Designing a minibinder against the chaperone NapD

The target is the chaperone NapD from Gammaproteobacteria.

Target sequence: MPNDALHIASFLVHVQPEECKTVAQWLAAQPDSEIRAEDPSGKLVVVMESEREGRILDLIDAVQTRPGVLGAALVYHQMLEPGTADEPADSVEQQAPAEGMPT

Starting binder sequence: SRNKKKIKRLAVEIMSAAAQLLIKLDNLDDDEKVIEFRQTLMEQMTFLRIAIKVSPEDGGDPGEIIELLEQFLKSLKQMEKSLDKEIEEQKKKQ

Modelled complex:
Amino acid sequence: MPNDALHIASFLVHVQPEECKTVAQWLAAQPDSEIRAEDPSGKLVVVMESEREGRILDLIDAVQTRPGVLGAALVYHQMLEPGTADEPADSVEQQAPAEGMPT
Amino acid sequence: SRNKKKIKRLAVEIMSAAAQLLIKLDNLDDDEKVIEFRQTLMEQMTFLRIAIKVSPEDGGDPGEIIELLEQFLKSLKQMEKSLDKEIEEQKKKQ
């Protein structure tokens, strides 16, 4: 089976205030990305989903080439395993949750 | 499935809320209270990352995972309220 875990990441983009609208529109047009917050200093919180972590890193690199972008950096990264929250079709009785696995 | 969509949605909300808390923390002078907020946030995000890696083959219960995520999001929102008060307090000192 492919091990296509879902990666969910938040990253911060810091933009000169006069370019913030343009950069935000560019980010919102990118696949699987969503702007979640903007603060007055021109910091944008972006959340992205991808089955491939490299796509997230590629977007962070690409946004840094946009005019007025002062920086971009990954903030948090969560991976959801392929089987997370899937239940068998046979309605198996639930067990108590196990402790989390080490990373 | 419906549970997987809900877990994904909660994870997105948590990632967003945690990043917004970091922005607020970066705007404050690092006193002992602010350092404690940073440590609490880091510990919660680390625990969350471990907790939601559980798969059905490991006996994970999706309902309990969802409840855990809802509790974490609520905790982050409570931290935000406390942090907003600290922001106002530090503004008064300026």

All structures and binding changes here are computed predictions, not laboratory measurements.

Q: The starting binder is the first reference. Its R49, in helix 2, lies against target Q78 and makes a backbone hydrogen bond with it. Is R49L likely to harm binding?

A: Yes, it is predicted to be harmful. Leucine still touches Q78, but the hydrogen bond disappears, the binder shifts, and its I7 leaves target T84. The shift may matter more than the lost charge.

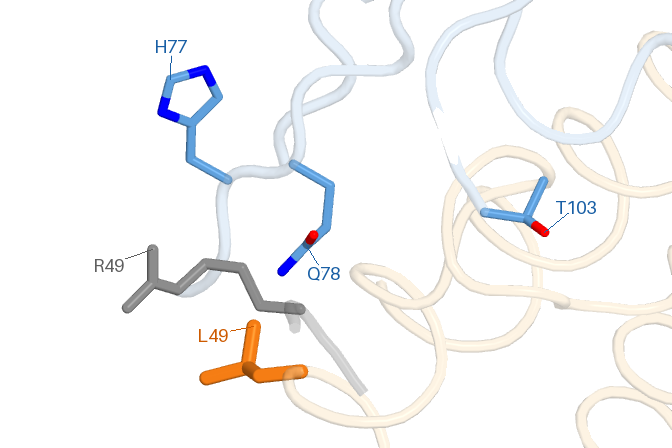
R49L near target H77 and Q78, with the old side chain gray, the new one orange and target residues blue. These views use one predicted model apiece and draw its polar contacts as dashes; the text goes by what most predictions agree on, which may be fewer bonds.

Q: In helix 2, binder S55 has no steady contact and P56 rests on target G83. S55Y with P56Q would impair recognition of the target. True?

A: Not true; predicted recognition improves, and this variant becomes the reference. In a shifted pose, Y55 hydrogen-bonds to target D86, while Q56 meets target L80 and hydrogen-bonds to the E81 backbone. Longer side chains with polar tips probably reach this stretch better, though neither substitution can be credited alone.

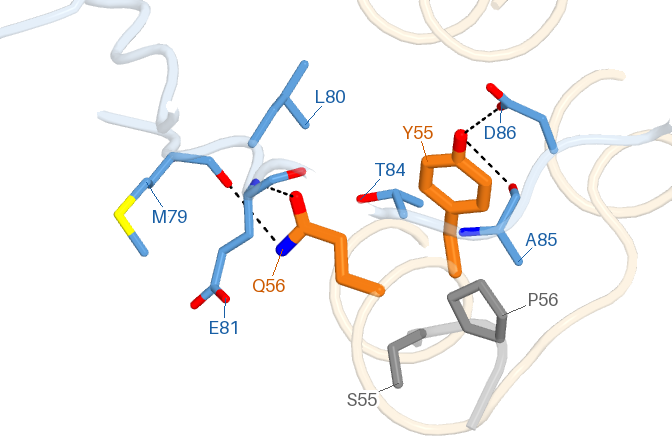
S55Y and P56Q near target L80, E81 and D86, with the old binder laid onto the new pose.

Q: In helix 1, binder N3 grazes target D86, and Q20 lies against target A37 and V45. Is the N3Q, Q20N variant worth synthesizing for tighter binding?

A: No, it is predicted to bind worse. Q3 finds no steady partner, and N20 keeps A37 but loses V45. Asparagine's shorter reach may be the cost, but the substitutions are not separated.

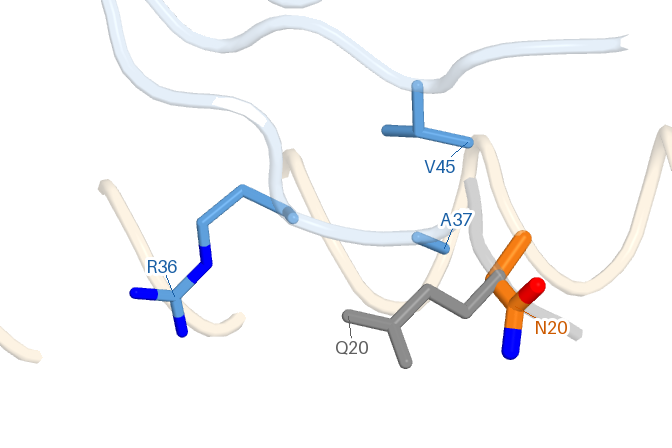
Q20N near target R36, A37 and V45.

Q: Binder L48, in helix 2, touches target Y76. Does L48V enhance binding?

A: Yes, predicted binding is enhanced, and L48V joins the reference. Valine makes no steady contact and binder Y55 loses its bond to target D86, but binder A18 and L22 now meet Y76. The smaller side chain may let helix 1 settle against that ring.

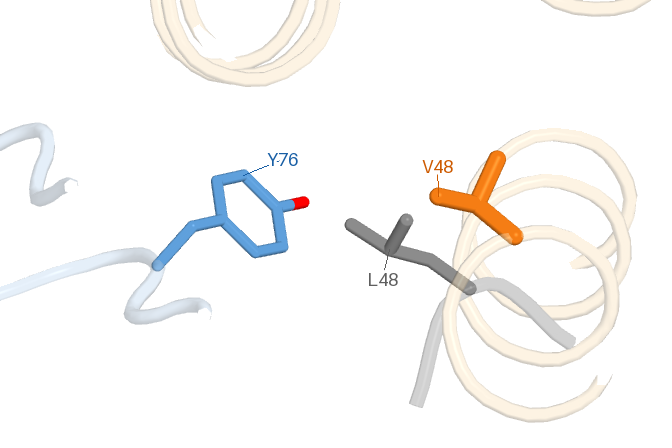
L48V near target Y76.

Q: Binder K4, early in helix 1, rests on target A85. What does K4E do to the interaction?

A: It loosens the predicted interaction greatly, leaving no reliable binding pose. Target D86 and E87 are close by, so repulsion of the new negative charge is a plausible cause.

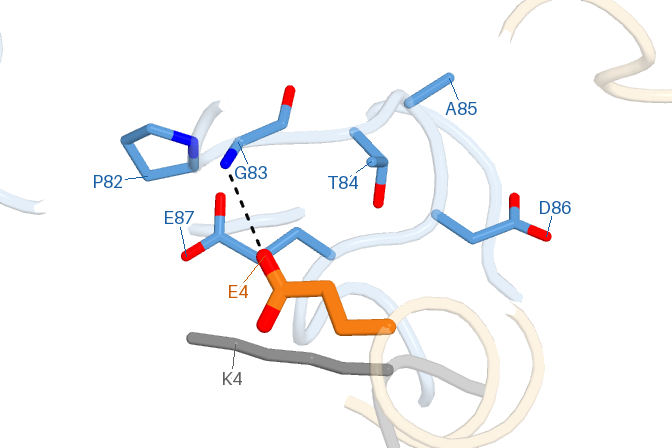
K4E near target A85, D86 and E87.

Q: Binder S16, midway along helix 1, touches and hydrogen-bonds to target R36. Is S16D likely to be harmful?

A: Yes, the predicted harm is large. D16 forms a salt bridge with R36, but binder E13 loses its own, and binder M15 loses its hydrogen bond to target S10 and its contact with Q78. Aspartate may compete with E13 and unsettle the helix.

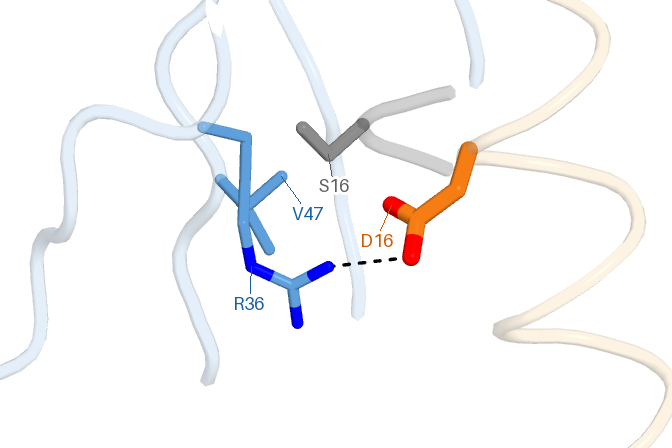
S16D near target R36 and V47.

Q: Binder N27, late in helix 1, has no steady partner. N27K would impair recognition. True?

A: Not true; recognition is predicted to improve, and the reference gains N27K. Lysine forms a salt bridge with target D39. This probably helps secure the helix end using a previously idle position.

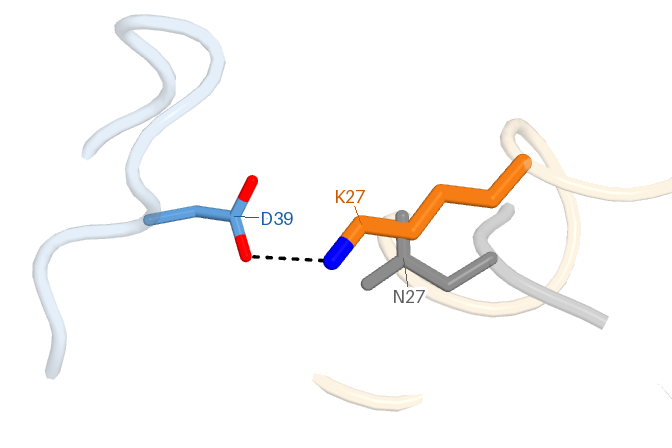
N27K near target D39.

Q: In helix 1, binder K8 touches target L6, I8 and L80 and forms a salt bridge with E49, while binder A11 has no steady contact. Is K8R with A11V worth synthesizing?

A: Yes, predicted binding is tighter, and both substitutions carry forward. R8 keeps L6 and the E49 bridge, while V11 nestles against target I8, Q78 and L80. Valine plausibly fills a largely nonpolar gap, although its share cannot be separated from arginine's.

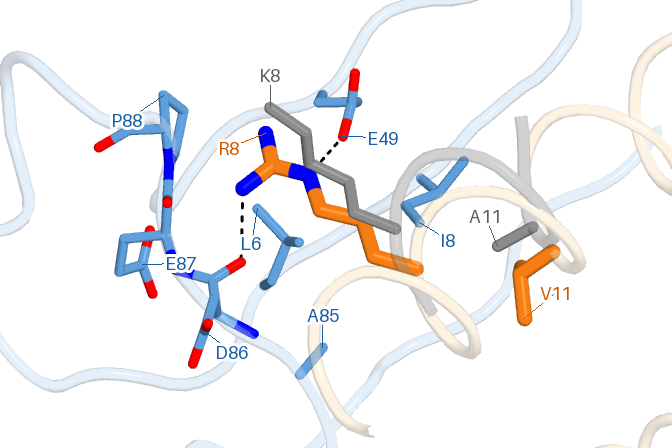
K8R and A11V near target L6, I8 and E49.

Q: Binder P62, in helix 3, makes no steady contact in the current reference. Does P62K enhance binding?

A: No, predicted binding is greatly diminished, with no trustworthy pose. The contacts do not explain this. Proline's rigid ring may help shape the binder itself.

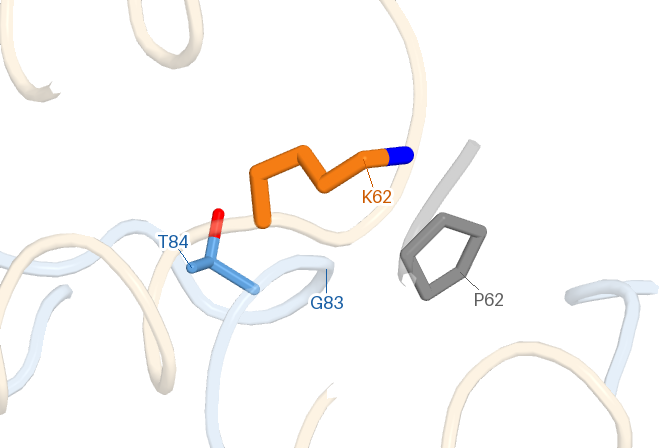
P62K near target G83 and T84, with the variant laid onto the earlier design's pose.

Q: Binder N3 now has no steady partner, and M45, in helix 2, lies against target Y76. What does N3E with M45L do to the interaction?

A: It loosens the predicted interaction sharply. E3 remains unengaged. L45 keeps Y76 and adds a backbone hydrogen bond, but binder A18 loses Y76 and binder Q20 loses target V45. Branched leucine may fit less well than flexible methionine, though this pair alone cannot show that.

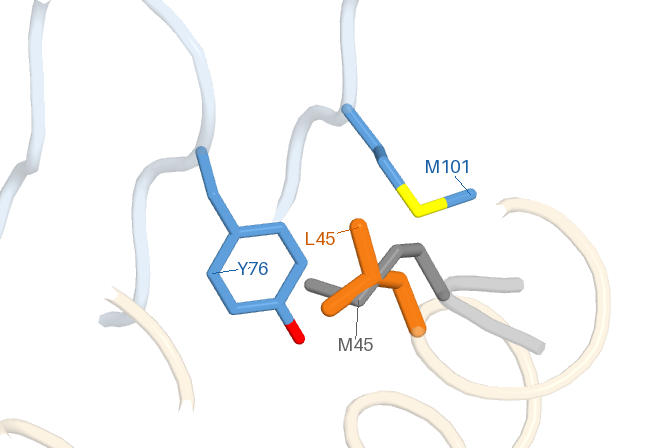
M45L near target Y76 and M101.

Q: Binder S16 hydrogen-bonds to target R36, and binder M45 touches target Y76. Is S16A with M45L likely to be harmful?

A: Yes, it is predicted to be very harmful. A16 touches R36 without the hydrogen bond. L45 again bonds to Y76, and binder A18 again loses that residue. The repeated pattern casts suspicion on M45L.

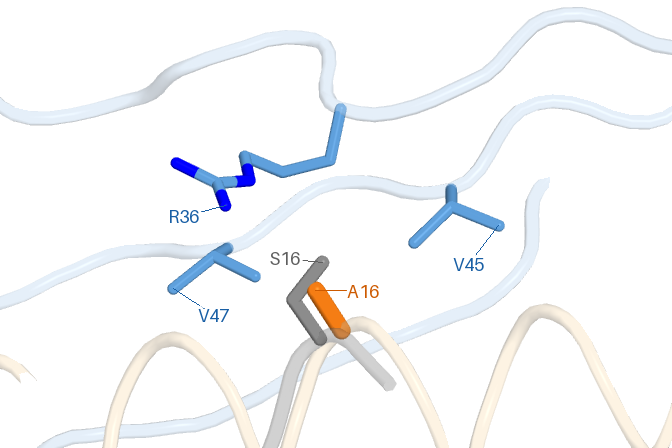
S16A near target R36, V45 and V47.

Q: Binder R49 now only brushes target Q78. R49Y would impair recognition. True?

A: Not true; predicted recognition stays steady, and the reference is kept. Tyrosine also just brushes Q78. The position seems to matter less here than in the starting design, where it made a hydrogen bond.

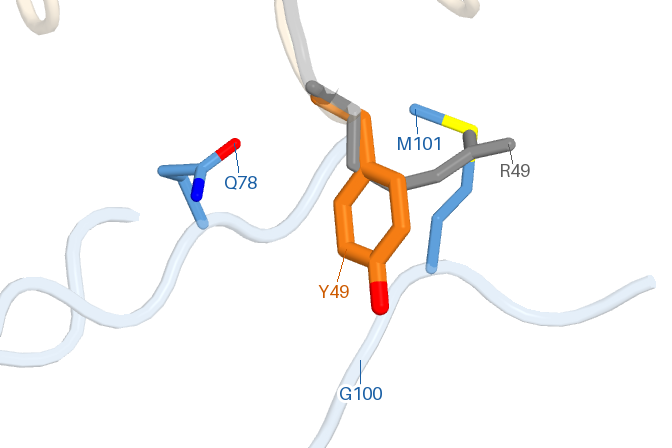
R49Y near target Q78, G100 and M101.

Q: Is S16A alone, at the binder serine that hydrogen-bonds to target R36, worth synthesizing?

A: Probably not; predicted binding looks unchanged, so serine stays. Alanine still touches R36, and the hydrogen bond appears dispensable. This points to M45L as the main liability in their pairing.

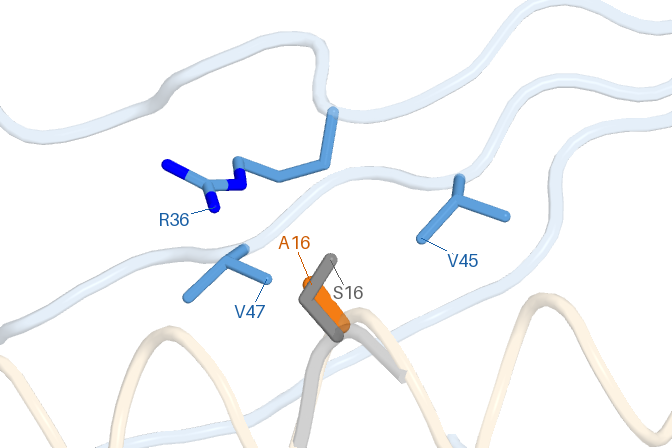
S16A near target R36, V45 and V47.

Q: Does R49H, at the binder arginine that skims target Q78, enhance binding?

A: No, predicted binding is essentially unaltered, and arginine stays. Histidine meets Q78 and hydrogen-bonds to it, but an added polar contact may only repay the cost of shedding water.

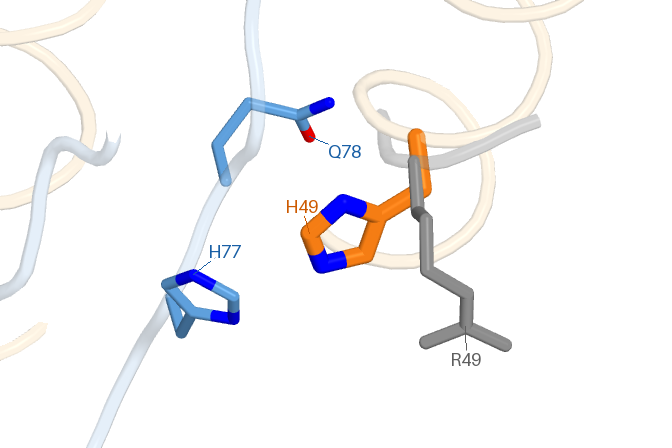
R49H near target H77 and Q78.

Q: Binder N3 has no steady target contact. What does N3E do by itself?

A: Nothing notable; the predicted interaction holds, and the reference stands. E3 is equally unengaged, which probably explains the tolerance. Both partners of M45L are thus neutral alone, making it the likely culprit in both pairs.

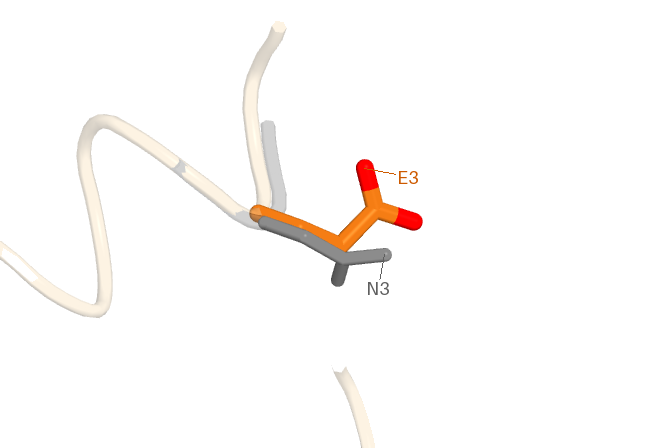
N3E, with no target residue close enough to be drawn.

Q: Binder S16 lies against target R36 and hydrogen-bonds to it. Is S16Q likely to be harmful?

A: Yes, harm is predicted, though less than with aspartate. Glutamine bonds to both the side chain and backbone of R36, but binder E13 loses its salt bridge there and binder L22 leaves target Y76. Serine and alanine may suit this site because they leave R36 available to E13.

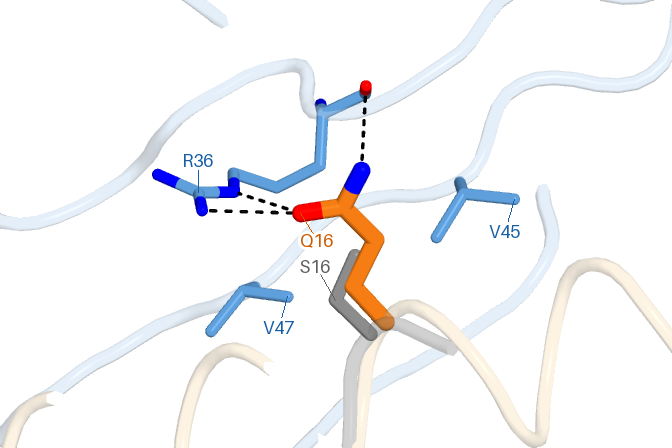
S16Q near target R36, V45 and V47.

Q: In helix 1, binder I7 touches target T84, while R8 touches target L6 and forms a salt bridge with E49. I7L with R8Y would impair recognition. True?

A: True, predicted recognition is severely impaired, and no dependable pose remains. Tyrosine cannot make that salt bridge, a plausible cause, but the reshaped side chain at position 7 may also contribute.

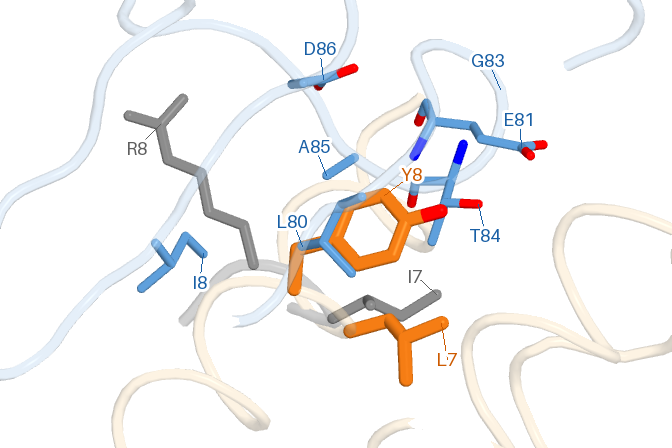
I7L and R8Y near target I8, L80 and T84, with the variant laid onto the earlier design's pose.

The best design carries K8R, A11V, N27K, L48V, S55Y and P56Q. It is predicted to bind far better than the start, with a confidently modelled interface.

Final binder sequence: SRNKKKIRRLVVEIMSAAAQLLIKLDKLDDDEKVIEFRQTLMEQMTFVRIAIKVYQEDGGDPGEIIELLEQFLKSLKQMEKSLDKEIEEQKKKQ

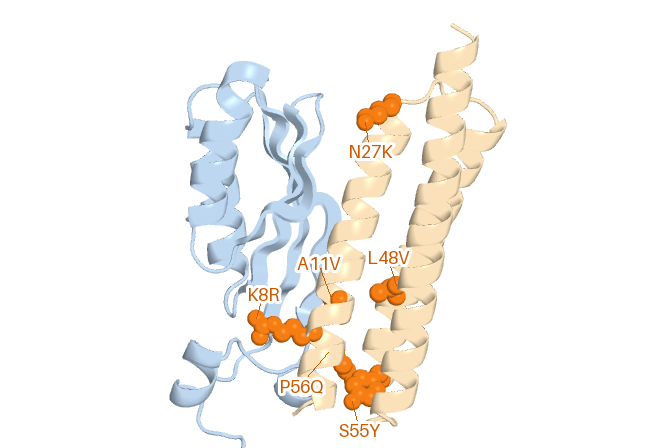
The final complex, with the target pale blue, the binder pale orange and side chains that differ from the start as orange spheres.

The predictions favor a binder whose first helix lays nonpolar side chains across the target's strands. Binder V11 and V12 cover target I8, L80 and V47; A19 and I23 cover V45 and L12; and M15, A18 and L22 gather around Y76. From helix 2, binder I52 meets target Q78 and L80, while flexible methionine at 45 and the smaller valine at 48 appear to suit the space beside Y76.

Complementary charges surround this core. Binder R8 pairs with target E49, E13 with R36, D26 with K43 and K27 with D39, while K4 sits beside D86. The predictions also favor a small, uncharged side chain at binder position 16, keeping glutamine at 20, and the Y55 and Q56 pair against target E81 and T84. Binder position 3 tolerates glutamate, and 49 accepts tyrosine or histidine in the final setting.

The predictions disfavor glutamate at binder position 4, aspartate or glutamine at 16, lysine at 62, I7L with R8Y, and probably leucine at 45. Leucine at 49 is unfavorable in the starting design. A new hydrogen bond or salt bridge is not expected to help when it displaces the contacts around it.